Side-Chain Replacements in a Minibinder Against blr1257

The target was blr1257, a UPF0262 family protein from Bradyrhizobium diazoefficiens, and the binder was a helical miniprotein of 74 residues.

Target sequence: MTKPPEQDDSNNRIVAVTLDEESIGRSGPDIEHERAIAIYDLIEQNLFAPEGADGKGPFTLHIGITGNRLMFDIRREDGAPVVVHLLSLGPFRGIVKDYFMICDSYYQAIRTATPDKIEAIDMGRRGIHDEGSRTLQERLKGKVRVDFETSRRLFTLITVLHWKG

Starting binder: MSRIERFLLARLRQAIAFFEENGVRSDAIEELRERLRDVEDSEDEREFYRRYRRLRELFRFLYRILEFYEERRR

The target site was mostly helical. It included nonpolar side chains such as Phe100, Ile110, Ile118 and Trp163, acids such as Glu34 and Asp104, and the basic Arg125, Arg152 and Arg153. All structures and binding effects described here were inferred by computation, and none was measured. Each step modified the best design so far, called the current lead.

Step 1. E67L+F68Y, in binder helix 3, raised predicted affinity. The starting design could not be placed reliably on the target, but now Leu67 lay against target Asp30 and Tyr68 against target Trp163. Removing a carboxylate near Asp30 may have relieved repulsion, although the two replacements were not tested separately. Both were carried forward.

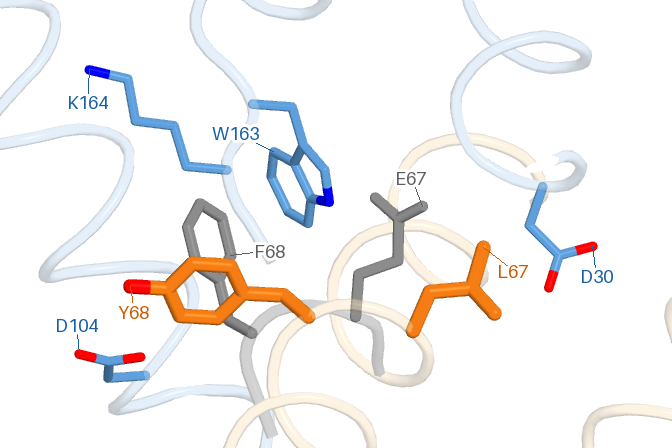
F68Y and E67L near target Asp30 and Trp163, with the old binder laid onto the new pose, old side chains gray, new ones orange and target residues blue. In every panel, a dashed line is a polar contact in that particular model; only those that persist from model to model count as bonds in the text.

Step 2. I4F+R60F, in helices 1 and 3, underperformed in silico and was discarded. Ile4 had made no persistent contact, whereas Arg60 had formed a salt bridge with target Glu34 and touched target Ile37. The variant had no dependable binding geometry, so the loss could not be traced to either phenylalanine.

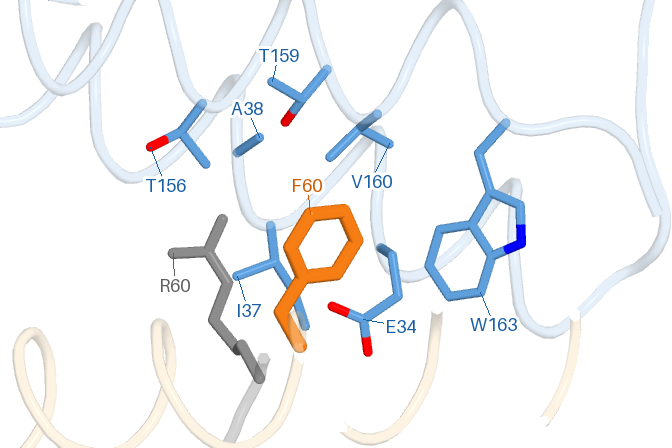
R60F with target Glu34, Ile37, Thr156 and Trp163.

Step 3. R25A+D27E+A28L+Y69H had a slightly positive predicted effect and became the current lead. In helix 2, Ala28 had reached only target Ile118, while Leu28 also met Ile110 and Ala113. In the preceding loop, Ala25 exchanged the arginine's hydrogen bonds to the target backbone at Thr112 and Ala113 for a main-chain bond with Ile110. Glu27 stayed on target Pro115, and His69 in helix 3 on target Tyr107. Fuller hydrophobic packing plausibly helped, but four residues changed and the pose shifted too.

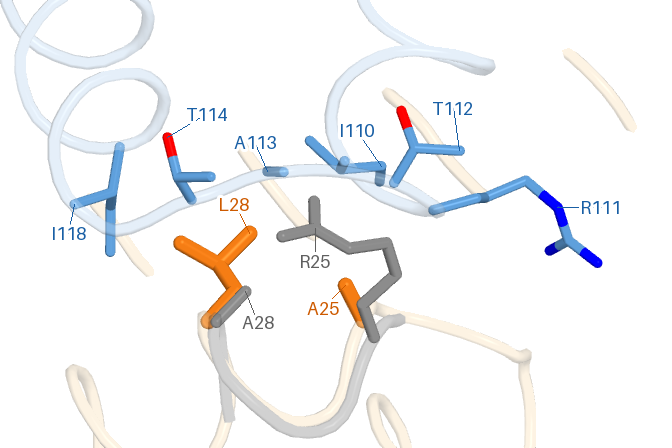
R25A and A28L near target Ile110, Ala113 and Ile118, with the old binder laid onto the new pose.

Step 4. Y63K, in helix 3, left predicted affinity about the same and was not kept. Tyr63 had lacked a steady partner, and Lys63 formed a salt bridge with target Glu34. Binder Arg56, however, lost its bridge to that same acid, suggesting that one ion pair had merely replaced another.

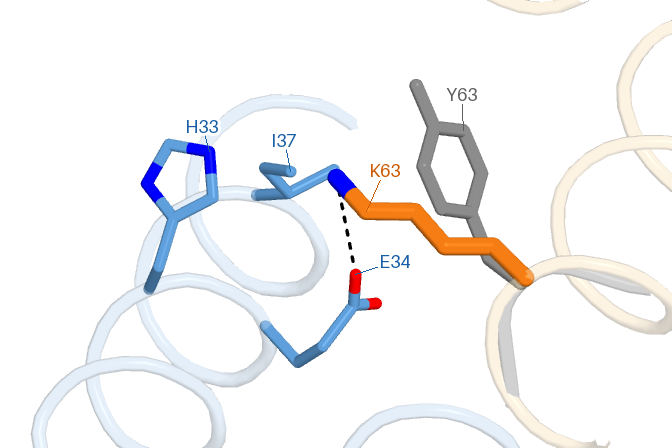
Y63K near target His33, Glu34 and Ile37, with the old binder laid onto the new pose.

Step 5. With L28I+D38A+L66V+Y68R, predicted affinity was lower, and the current lead stood. In helix 2, Ile28 kept the leucine's partners and position 38 stayed out of contact. In helix 3, Leu66 had rested on target Tyr107 and Ile110, but the shorter valine only grazed Ile110. Arg68 kept the tyrosine's contacts with target Phe100 and Cys103 and paired with Asp104. Reduced packing at position 66 was one possible cause.

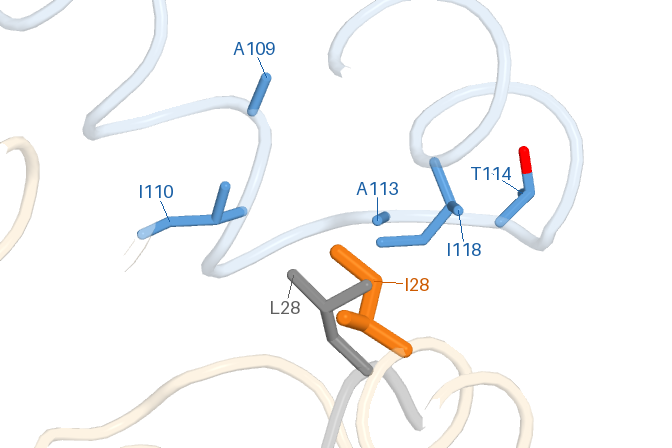
L28I with target Ile110, Ala113 and Ile118.

Step 6. A25R+E27D+R56S+Y68F was neutral in silico and was set aside. Arg25 added hydrogen bonds to the target backbone around Thr112, but Asp27 left target Pro115, and Ser56 in helix 3 gave up the salt bridge with target Glu34. Phe68 lay on target Phe100 and Trp163. Gains and losses may have cancelled.

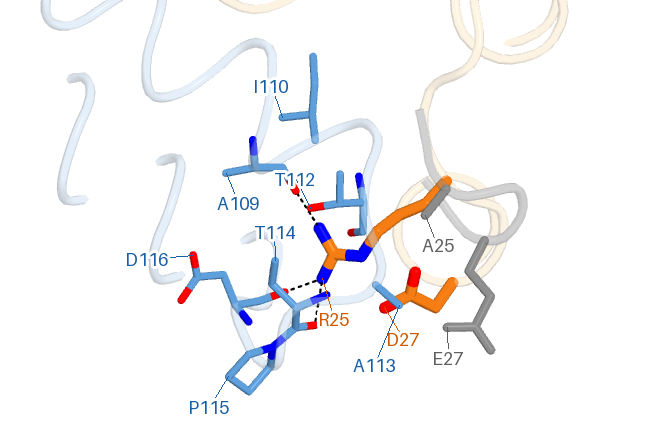
A25R and E27D with target Thr112, Thr114, Pro115 and Asp116.

Step 7. The predicted effect of R54D, in helix 3, was negative, so arginine stayed. Arg54 had sat near the like charge of target Arg126, yet aspartate found no lasting partner. Elsewhere, binder Arg56 lost target Glu34 and binder Glu57 approached target Asp41. These wider changes may have outweighed any relief from repulsion.

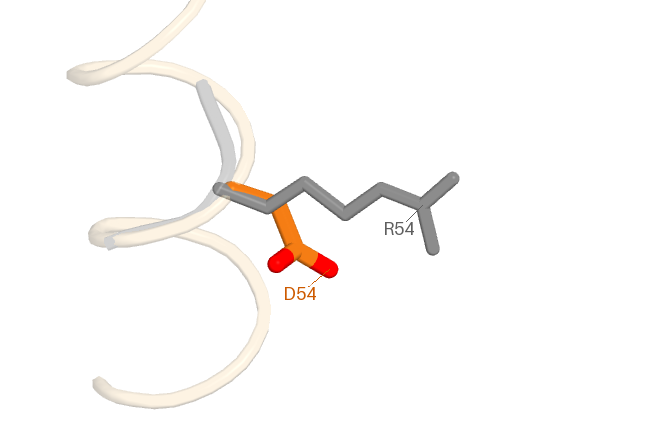
R54D, with the old binder laid onto the new pose and no target residue near enough to draw.

Step 8. R54E+R64M, both in helix 3, roughly matched the current lead in silico and was not adopted. Glutamate, one methylene longer than aspartate, did reach target Arg126. Met64 kept the arginine's contacts with target Tyr99 and Trp163 and added Thr159. The bridge from binder Arg56 to target Glu34 was again lost, perhaps offsetting these gains.

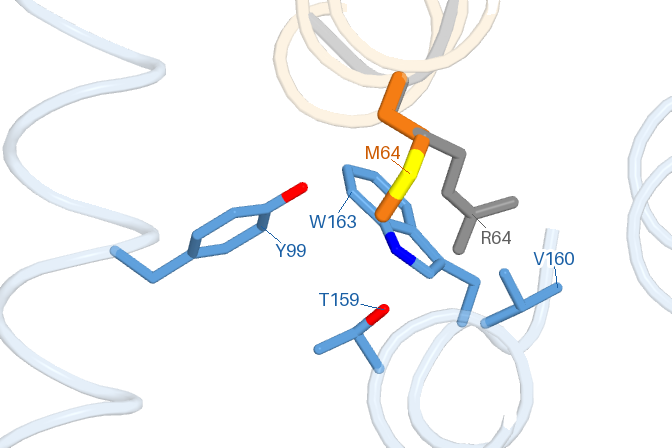
R64M near target Tyr99, Thr159 and Trp163, with the old binder laid onto the new pose.

Step 9. E27D+R56A+L62I+Y68F lowered predicted affinity and was dropped. Ala56 could not pair with target Glu34, and Asp27 only brushed target Ala113 and Pro115. Position 62 in helix 3 remained in marginal contact, while Phe68 kept the tyrosine's partners. Binder Arg72 also lost its bridge to target Asp104. Weaker charge pairing may have contributed, although removing Arg56 had been tolerated in step 6.

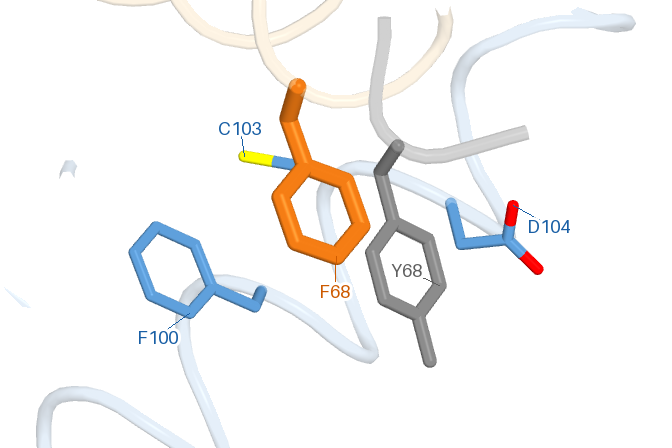
Y68F with target Phe100, Cys103 and Asp104.

Step 10. L28F+Y68M made no clear difference to predicted affinity and was not retained. Phe28 added target Ile121 to the leucine's contacts, while Met68 held target Phe100 and Cys103 but lost Asp104. The hydrophobic patch around position 28 apparently had room for a ring, without net benefit in this pairing.

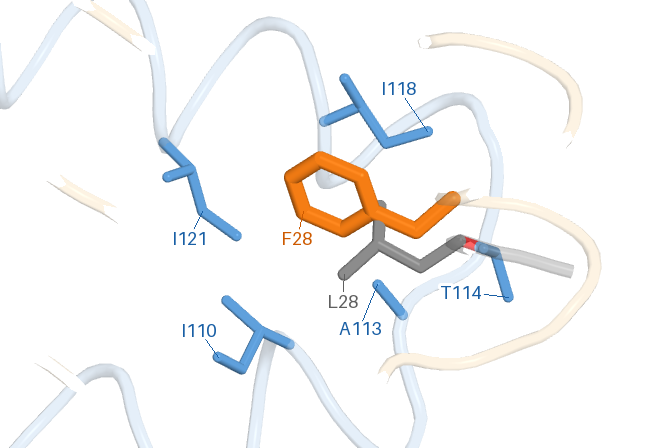
L28F with target Ile110, Ala113, Ile118 and Ile121.

Step 11. Y68E+H69Y underperformed the current lead in silico and was rejected. Glu68 left target Phe100, Cys103 and Asp104 for a hydrogen bond to Trp163, whereas Tyr69, like histidine, lay on target Tyr107. A carboxylate probably suited that nonpolar and acidic patch poorly, though its effect was not isolated.

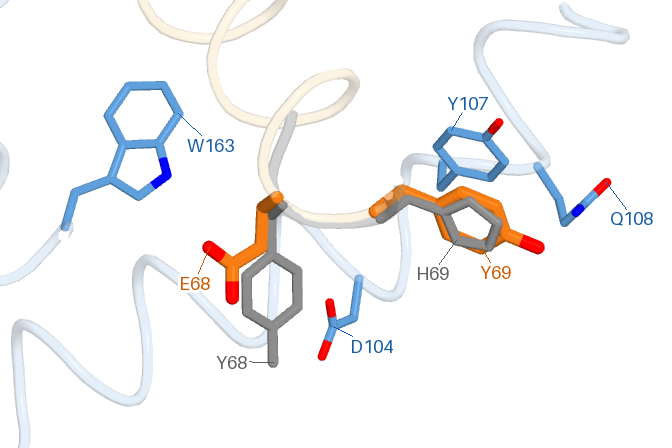
Y68E and H69Y near target Asp104, Tyr107 and Trp163, with the old binder laid onto the new pose.

Step 12. For Y63K+R64M, predicted affinity was slightly higher, and both replacements entered the current lead. Lys63 made glancing contact with target Glu34, and Met64 lay against target Tyr99 and Trp163 as arginine had. An uncharged, flexible chain may have suited those rings better. Each replacement had earlier appeared in a neutral variant, however, so neither could take sole credit.

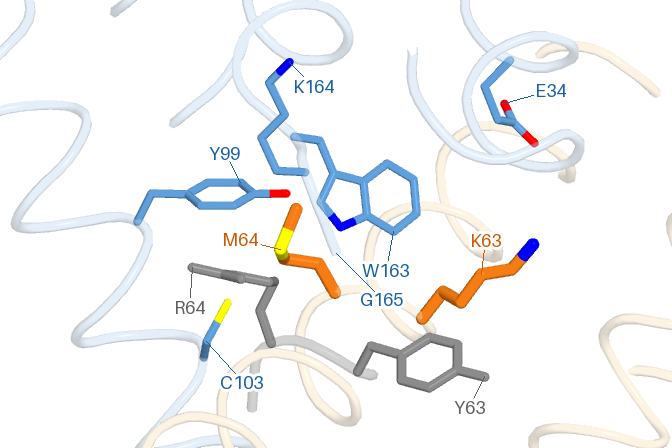
R64M and Y63K with target Glu34, Tyr99 and Trp163.

Step 13. R35Y+Y68N had a negligible predicted effect and was not carried forward. In helix 2, Tyr35 traded the arginine's salt bridge with target Glu119 for contact with Ile118. Asn68 still touched target Phe100 and Cys103 and hydrogen-bonded to Asp104, suggesting that a ring was not essential there.

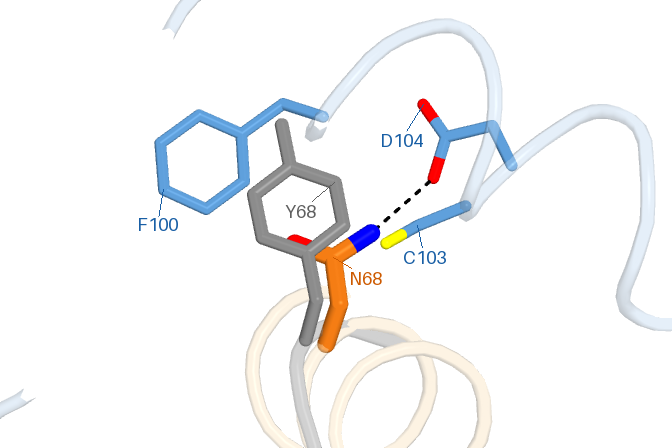
Y68N with target Phe100, Cys103 and Asp104.

Step 14. After E27L+E57D, predicted affinity was essentially unchanged, and the current lead remained. Leu27 settled on target Pro115, which glutamate had by then only skimmed. In helix 3, Glu57 had bridged target Arg125 and Arg152, but the shorter aspartate reached only Arg152. Better packing may have balanced the lost ion pair.

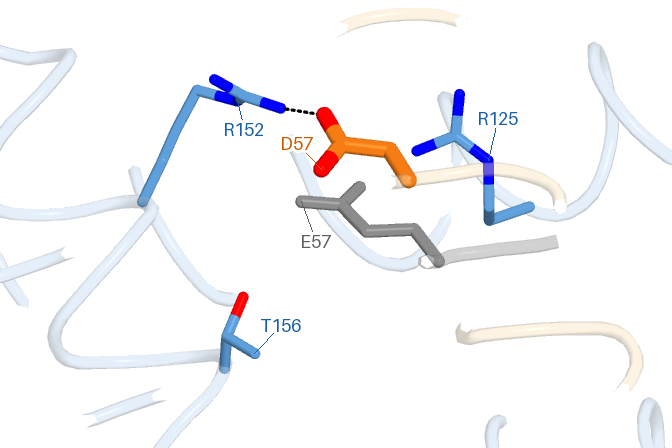
E57D with target Arg125, Arg152 and Thr156.

Step 15. R60F+K63E+Y68F+E70L, all in helix 3, had a negative predicted effect and was discarded. Phe60 lost the arginine's salt bridge with target Glu34 but touched that residue, Thr156, Val160 and Trp163. Glu63 placed a negative charge beside target Glu34, Phe68 lost target Cys103, and position 70 remained unengaged. Leaving Glu34 with an acidic neighbour in place of basic ones was a plausible liability.

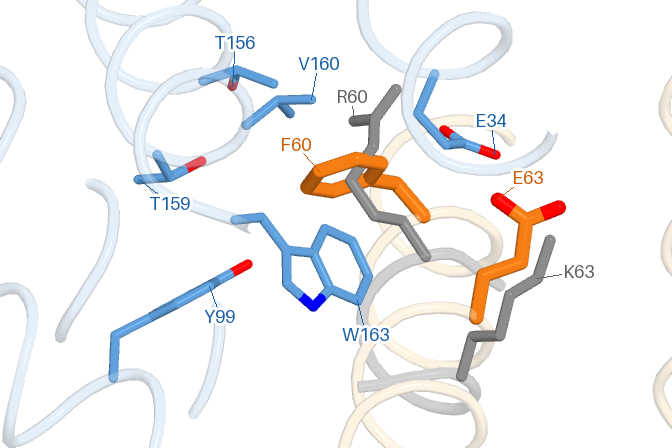
R60F and K63E with target Glu34, Thr156, Val160 and Trp163.

Step 16. E57D+I65W gave far lower predicted affinity and was rejected. Ile65, in helix 3, had nestled among target Cys103, Tyr106, Tyr107 and Ile110, and the variant could no longer be positioned with confidence. Because E57D had been tolerated in step 14, the likelier cause was a tryptophan too bulky for this pocket.

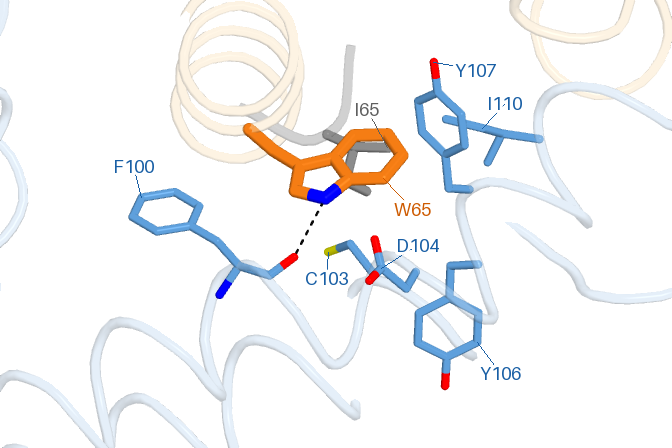
I65W with target Cys103, Tyr106, Tyr107 and Ile110.

Step 17. R60F outperformed the current lead in silico by a large margin and was kept. Arg60 had paired with target Glu34 and touched Thr156, whereas Phe60 fitted against target Tyr99, Thr156, Thr159 and Val160. Burying a ring there was apparently worth more than the ion pair. Step 15 had started from the same design, so its other replacements had collectively masked the benefit. Step 2 differed both in background and in carrying I4F.

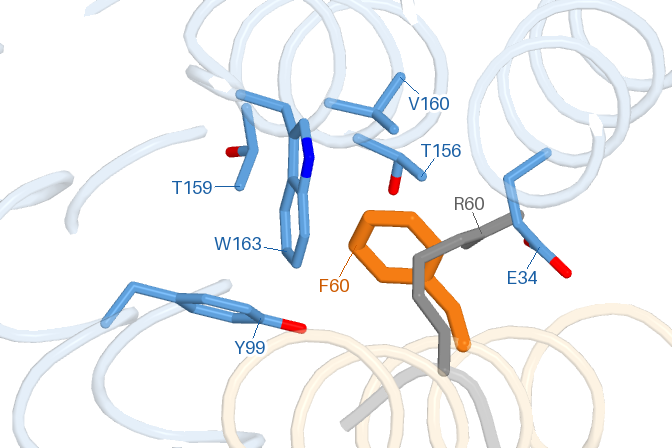
R60F with target Tyr99, Thr156, Thr159 and Val160.

Step 18. The predicted effect of H69V was strongly negative, and histidine was retained. Val69 kept the contact with target Tyr107 and added Cys103 and Asp104, while binder Leu8 and Arg11, in helix 1, lost target Tyr40 and Ile37 respectively. The local contacts did not explain so large a drop. Loss of the ring or valine's low helix propensity may have mattered.

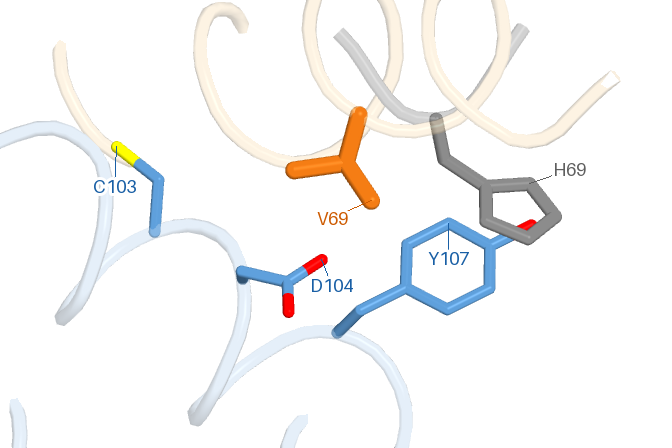
H69V with target Cys103, Asp104 and Tyr107.

The best design came from step 17 and far outperformed the start in silico. It carried R25A+D27E+A28L+R60F+Y63K+R64M+E67L+F68Y+Y69H.

Final binder: MSRIERFLLARLRQAIAFFEENGVASELIEELRERLRDVEDSEDEREFYRRYRRLRELFFFLKMILLYHEERRR

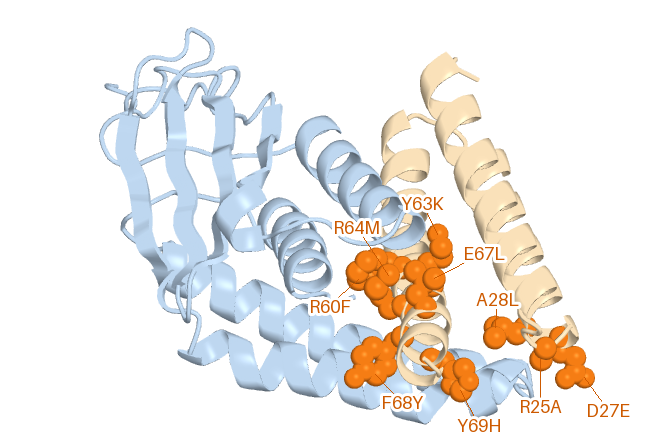
The whole final complex, with the target pale blue, the binder pale orange and side chains that differ from the start as orange spheres.

Against this target, the predictions favored a largely nonpolar face on binder helix 3. The clearest evidence came from single replacements: phenylalanine over arginine at 60, against target Tyr99 and Val160, and histidine over valine at 69, against target Tyr107. In the confidently modelled final interface, binder Phe61, Ile65 and Leu66 covered the target helix from Tyr99 to Ile110, while binder Met64, Leu67 and Tyr68 gathered around target Trp163. Binder Leu28 extended this surface to target Ile110 and Ile118, beside a backbone hydrogen bond from binder Ala25.

Around that core, the predictions favored complementary charges. Binder Arg56 and Lys63 faced target Glu34, binder Arg35 met target Glu119 and Asp122, and binder Arg72 met target Asp104. Binder Glu57 reached target Arg125, Arg152 and Arg153. The predictions disfavored aspartate at binder position 54 and valine at 69. Less certainly, because these came with other replacements, they also disfavored tryptophan at 65, a shorter side chain at 66, an acid at 63 and a charged residue at 68.